Interviewer: The target is a DUF2007 domain-containing protein from Sutterellaceae.

Target sequence: MFSKKDTTRKLGTWPDPVTADIAAGTLKASGIDCEVRNTLLWSAAGELPPDICAPEIWLTDARDMARARAILKEIAENAEAPAWVCPNCGETIEAQFGQCWKCASVKPAKP

Starting minibinder: QQQQQQQQLLIDLLRAAIMFRKNQNNKEILEKLRRFLRNSKKQMRRMGAPSREIRKVERMEREVEKALQQ

A model of the two together, with the target as the first chain:
Amino acid sequence: MFSKKDTTRKLGTWPDPVTADIAAGTLKASGIDCEVRNTLLWSAAGELPPDICAPEIWLTDARDMARARAILKEIAENAEAPAWVCPNCGETIEAQFGQCWKCASVKPAKP
Amino acid sequence: QQQQQQQQLLIDLLRAAIMFRKNQNNKEILEKLRRFLRNSKKQMRRMGAPSREIRKVERMEREVEKALQQ
């Protein structure tokens, strides 16, 4: 009987467990069900995790793959957006910050 | 509305994590990240976030501080 390894739900690997957990949480908040794998080896083991045990994110439903990749790509590669000016303190804030790093005011919503 | 605020916080933290990985030698950016992370922890405490979530931000903050000392 033939069996086929199904990796179509694997979104990718991450450089560390903290970043992986935050990415998975972001996807869940966007309505994409997913889980992080391989984080227990990092938390239970010695000082350096094995290279082959990088954290992975897996989707529950493969049909969410394109949407999940688009969300993460926009977040990860949004270095081209213009800086914004904090309405509370006047500081010019890099586009990657959604809150002013100086006074914590939230970036104004775009209508 | 509270779901949108939590969603935005997670997006902001992910952007911070990615920004850190791309800017480990940029002192100006690292100092801004450190302030952002400290502000984020204060916000999380006011919202009643679980301690394990706050510890993740604390871990990232320590890595930023270590990079500043290089």
């Amino acid at each position: 009987m033939f069996s086929k390894k199904d990796t179509t739900r694997k979104l990718g690997t991450w450089p560390d467990p903290v970043t992986a957990d935050i990415a998975a949480g972001t996807l869940k908040a966007s309505g994409i069900d997913c889980e992080v794998r391989n984080t227990l080896l990092w938390s239970a083991a010695g000082e350096l995790p094995p290279d082959i045990c990088a954290p992975e994110i897996w989707l529950t439903d493969a049909r969410d793959m394109a949407r999940a990749r688009a969300i993460l790509k926009e977040i990860a590669e949004n270095a081209e957006a213009p800086a914004w000016v904090c309405p509370n303190c006047g500081e010019t804030i890099e586009a990657q910050f959604g809150q002013c790093w100086k006074c914590a005011s939230v970036k104004p919503a775009k209508p | 509305q509270q779901q949108q605020q939590q969603q935005q916080l997670l997006i902001d933290l992910l952007r911070a994590a990615i920004m850190f990985r791309k800017n480990q030698n940029n002192k100006e950016i690292l100092e801004k990240l450190r302030r952002f992370l400290r502000n984020s922890k204060k916000q999380m405490r006011r919202m009643g976030a679980p301690s394990r979530e706050i510890r993740k931000v604390e871990r990232m903050e320590r890595e930023v501080e270590k990079a500043l000392q290089q």

Designer: All structures and binding outcomes here are predictions from modeled complexes, not measurements.

Interviewer: With I11->R in the binder's first helix, does the variant bind more tightly than the starting design?

Designer: No, predicted binding is essentially unchanged. Isoleucine rests against the target's I75. Arginine keeps that contact, reaches T26 and forms a salt bridge with E74, yet these additions bring no clear benefit. The starting sequence remains the working design.

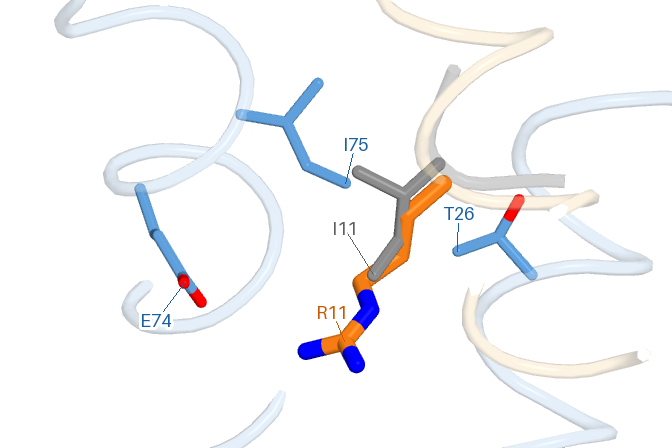
I11->R beside the target's T26, E74 and I75, with the old side chain gray, the new one orange and target residues blue. Throughout, dashed lines are the polar contacts of just the one model drawn; the text follows the consensus of the predictions, so the two can differ.

Interviewer: Does the F36->N variant, in helix 2, bind less well than the working design?

Designer: Yes, it is predicted to bind less well. Phenylalanine lies against F97 and Q99 in a target loop, while the smaller, polar asparagine reaches only F97. The binder's M19 also loses the target's E94 and F97. A broad nonpolar ring probably covers this loop better, so F36 stays.

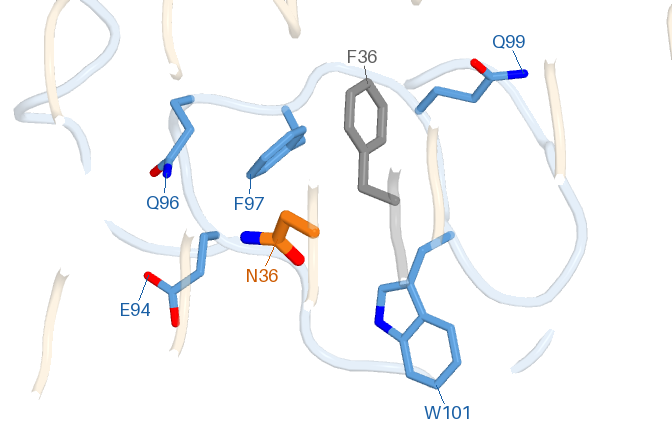
F36->N with the target's E94, Q96, F97, Q99 and W101.

Interviewer: Does K32->L, also in helix 2, hold onto the target as well as before?

Designer: No, the modeled hold is weaker. Lysine forms a salt bridge with the target's E94 and lies along the rings of F97 and W101. Leucine merely touches E94. The site seems to suit a long carbon chain with a positive tip, and K32 stays.

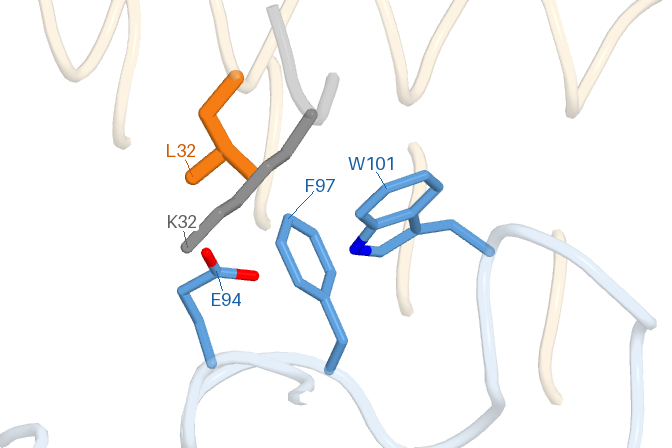
K32->L with the target's E94, F97 and W101.

Interviewer: Would L10->N in helix 1, together with K32->R, hurt the binder's grip?

Designer: Yes, it is expected to weaken binding. Asparagine preserves the backbone hydrogen bond to the target's T26 but loses leucine's packing there. Arginine keeps the salt bridge to E94 but leaves F97 and W101. Either substitution could be responsible, and neither is kept.

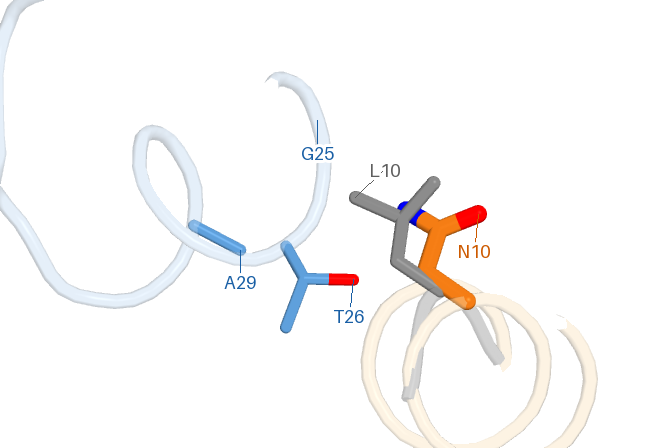
L10->N with the target's G25, T26 and A29.

Interviewer: Does K22->F, in helix 1, bind more tightly or more loosely?

Designer: Far more loosely, by prediction. The lysine has no lasting contact with the target, yet with phenylalanine the binder has no reliable placement. The contacts don't explain this, and K22 stays.

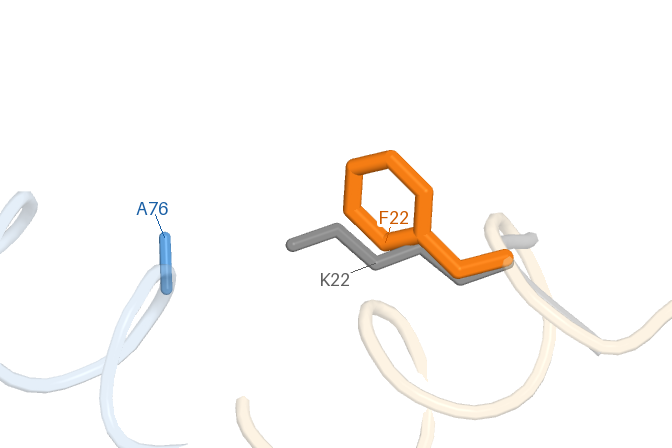
K22->F near the target's A76, with the variant laid onto the earlier design's pose.

Interviewer: Does its neighbor R21->Y give tighter binding?

Designer: No, computed binding is much weaker, and the complex becomes uncertain. Arginine forms a salt bridge with the target's D16. Uncharged tyrosine cannot replace that pairing, which may help position helix 1. R21 stays.

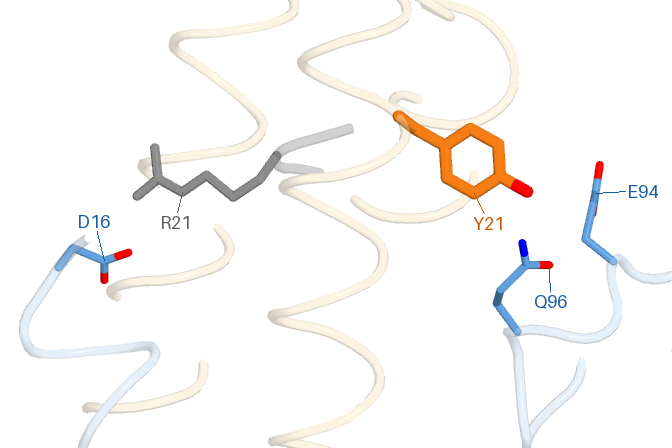
R21->Y with the target's D16, E94 and Q96, the variant laid onto the earlier design's pose.

Interviewer: Does L13->W, in the same helix, bind less well?

Designer: Yes, far less well in the model. Leucine only grazes the target's I22, and with tryptophan no convincing binding arrangement emerges. There may be too little room for so large a ring, so L13 stays.

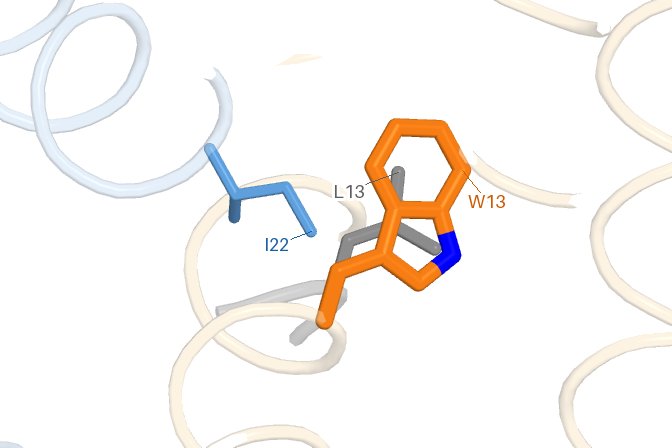
L13->W with the target's I22.

Interviewer: With M19->E in helix 1, does the binder hold on as well as before?

Designer: No, its predicted hold is weaker. Methionine fits against the target's E94, Q96 and F97, while glutamate retains only Q96. A negative charge is probably unwelcome beside an acid and an aromatic ring, where a flexible, nonpolar chain can settle. M19 stays.

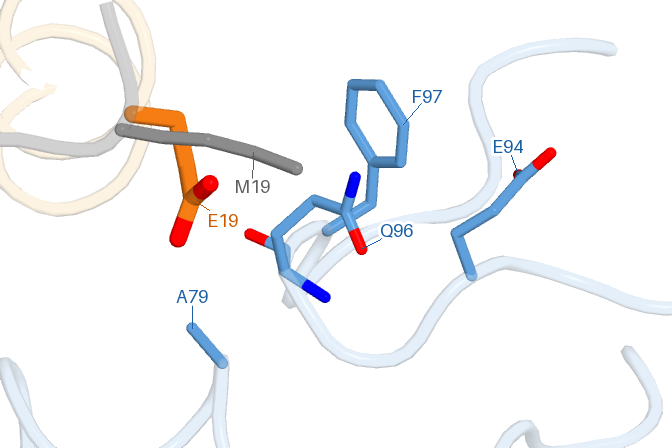
M19->E with the target's A79, E94, Q96 and F97.

Interviewer: Would K22->W combined with K32->R hurt the grip?

Designer: Yes, the model predicts a large loss. It cannot place the binder reliably, so there are no new contacts to compare with those of K32. This echoes K22->F, though the variant cannot separate its two substitutions. Both are dropped.

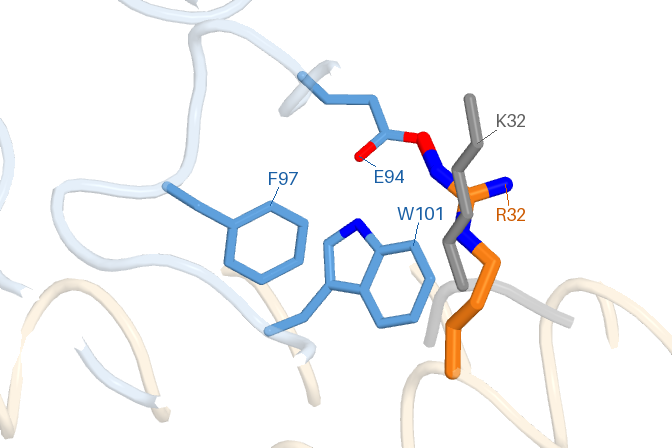
K32->R from the paired variant, with the target's E94, F97 and W101.

Interviewer: Is K32->R alone tighter or looser than the working design?

Designer: It is predicted to be looser. Arginine makes no consistent target contact here, and the binder's I29 and L33 lose the target's E94 and F97, respectively. Positive charge alone seems insufficient: neither arginine nor leucine reproduces lysine's fit along the aromatic rings. K32 stays. The loss here is milder than with K22->W added, which again suggests trouble with aromatics at binder position 22.

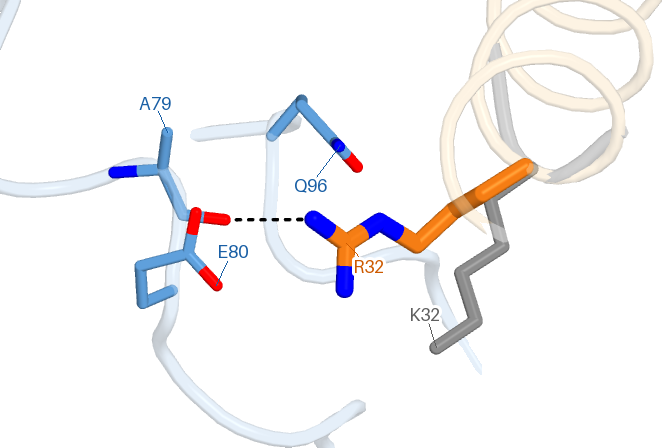
K32->R with the target's A79, E80 and Q96, the old binder laid onto the new pose.

Interviewer: Does L14->F, in helix 1, bind more tightly?

Designer: No, modeled binding is weaker. Leucine nestles among I22, A23 and I75 on the target's helices. Phenylalanine keeps A23 and I75 and reaches W14 and L72, but loses I22. Shape seems to matter more than reach in this hydrophobic patch, so L14 stays.

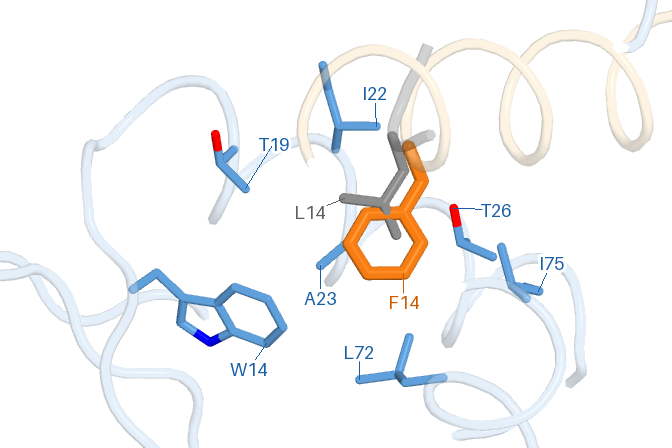
L14->F with the target's W14, T19, I22, A23, T26, L72 and I75.

Interviewer: Do A17->S and M19->T together, both in helix 1, bind less well?

Designer: Yes, less well by prediction. Serine keeps alanine's contact with the target's T19 and adds a hydrogen bond to it. The short threonine touches Q96 but misses E94 and F97, as glutamate does. That makes losing methionine a plausible cause, although neither substitution is isolated. Neither is kept.

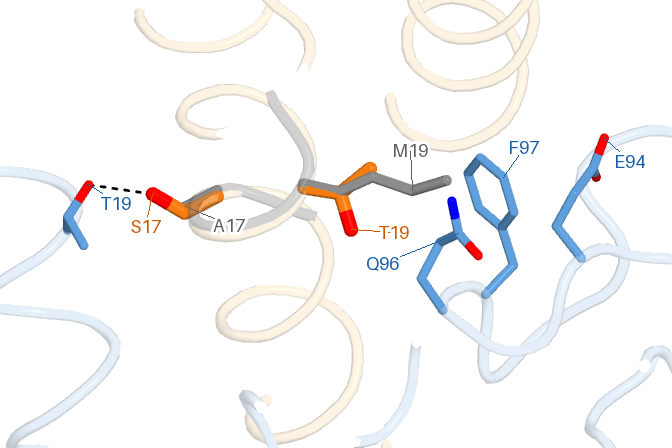
M19->T and A17->S with the target's T19, E94, Q96 and F97.

Interviewer: Does N39->D, in helix 2, hold on as well as before?

Designer: No, the computed hold is far weaker, with no dependable binding position. Asparagine hydrogen-bonds to the backbone of the target's W101 and touches A104. Aspartate is similar in size but charged, and its side chain cannot donate a hydrogen bond, which may be what this backbone needs. N39 stays.

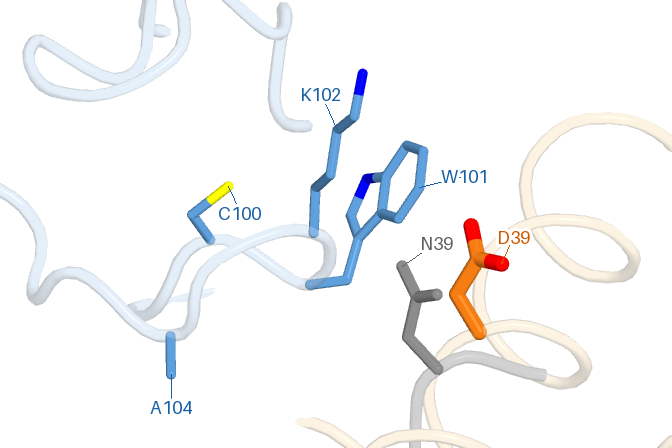
N39->D with the target's C100, W101, K102 and A104.

Interviewer: Would E53->F, in helix 3, hurt the grip?

Designer: No, it is expected to improve it. Neither glutamate nor phenylalanine makes sustained contact with the target, so the contacts don't explain the gain. An effect on the binder's own packing or charge is possible. This variant becomes the working design.

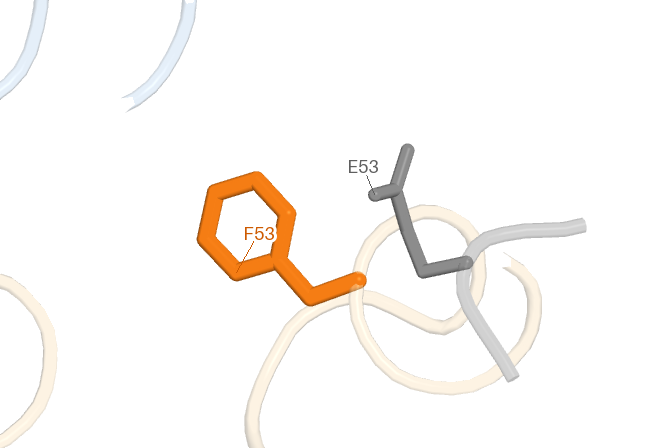
E53->F, with no target residue close enough to be drawn.

Interviewer: On that background, do L33->V and Q43->W, both in helix 2, tighten or loosen binding?

Designer: They loosen it greatly in the model. Leucine leans on the target's F97, and the shorter valine loses that contact. Glutamine lightly brushes the target's Q99, whereas tryptophan lies against A104. The binder's M19 also loses E94 and F97, suggesting a poorer fit along the loop. The blame cannot be divided, and both substitutions are dropped.

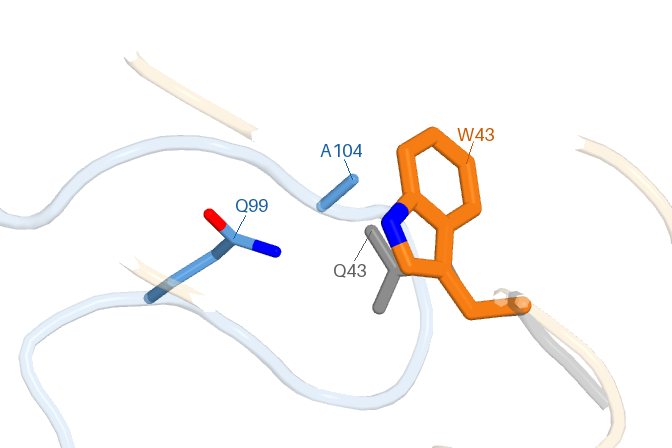
Q43->W with the target's Q99 and A104, the old binder laid onto the new pose.

Interviewer: Does R35->A in helix 2, with K56->L in helix 3, bind more tightly than the working design?

Designer: Yes, much more tightly by prediction. Arginine rests on the target's W101, which alanine only skims. Lysine touches the target's D21 and forms a salt bridge with it. Leucine gives up that bridge but lies against both D21 and I22. Extra nonpolar contact around I22 may help, though neither substitution can take the credit alone. Both are carried forward.

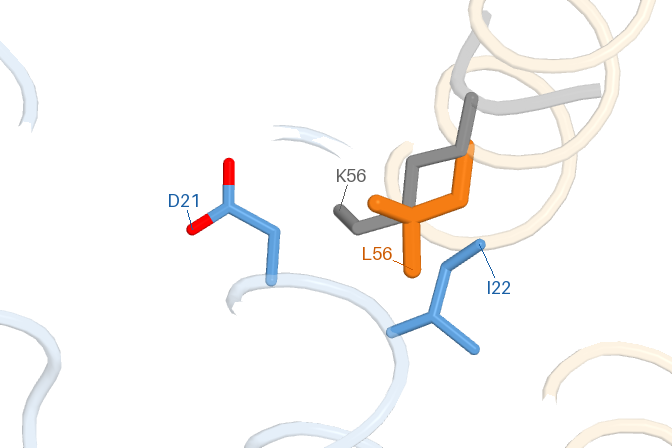
K56->L with the target's D21 and I22.

Interviewer: Which design is best overall?

Designer: The one carrying R35->A, E53->F and K56->L. It is predicted to bind far better than the start, with a confidently modeled interface.

Final sequence: QQQQQQQQLLIDLLRAAIMFRKNQNNKEILEKLRAFLRNSKKQMRRMGAPSRFIRLVERMEREVEKALQQ

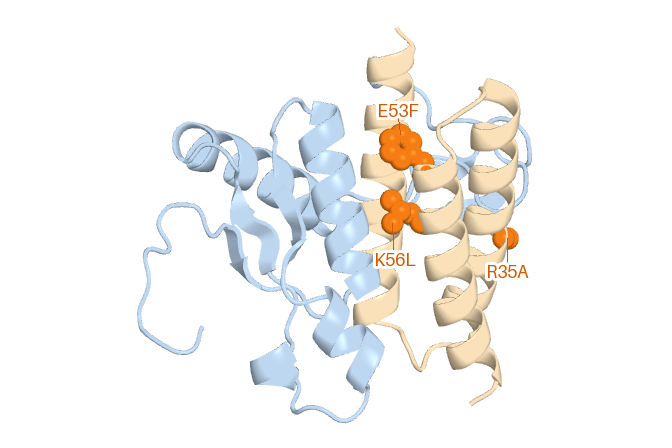
The final complex, with the target pale blue, the binder pale orange and side chains that differ from the start as orange spheres.

Interviewer: What does this target want from a binder?

Designer: The predictions favor covering two regions. On the target's helices, V18, I22, A23, T26 and I75 take aliphatic side chains, supplied by the binder's L10, I11, L13, L14, L56 and M60, although position 11 tolerates arginine. Nearby, the binder's R21 and R59 pair with the target's D16 and D21, respectively.

Along the target's loop from E94 to A104, the predictions favor the binder's nonpolar M19, L33 and F36 around F97. They also favor lysine at 32, reaching E94 along the aromatic rings, and neutral amides at 39 and 43 for hydrogen bonds to the W101 backbone and Q99. The best design also has alanine at 35 and phenylalanine at 53, whose roles remain unclear.

They disfavor aromatic replacements at binder positions 13, 14, 21 and 22, acids at 19 and 39, leucine or arginine at 32, and a small polar residue at 36. Preserving the fit around the target's I22 and F97 appears more useful than simply adding contacts.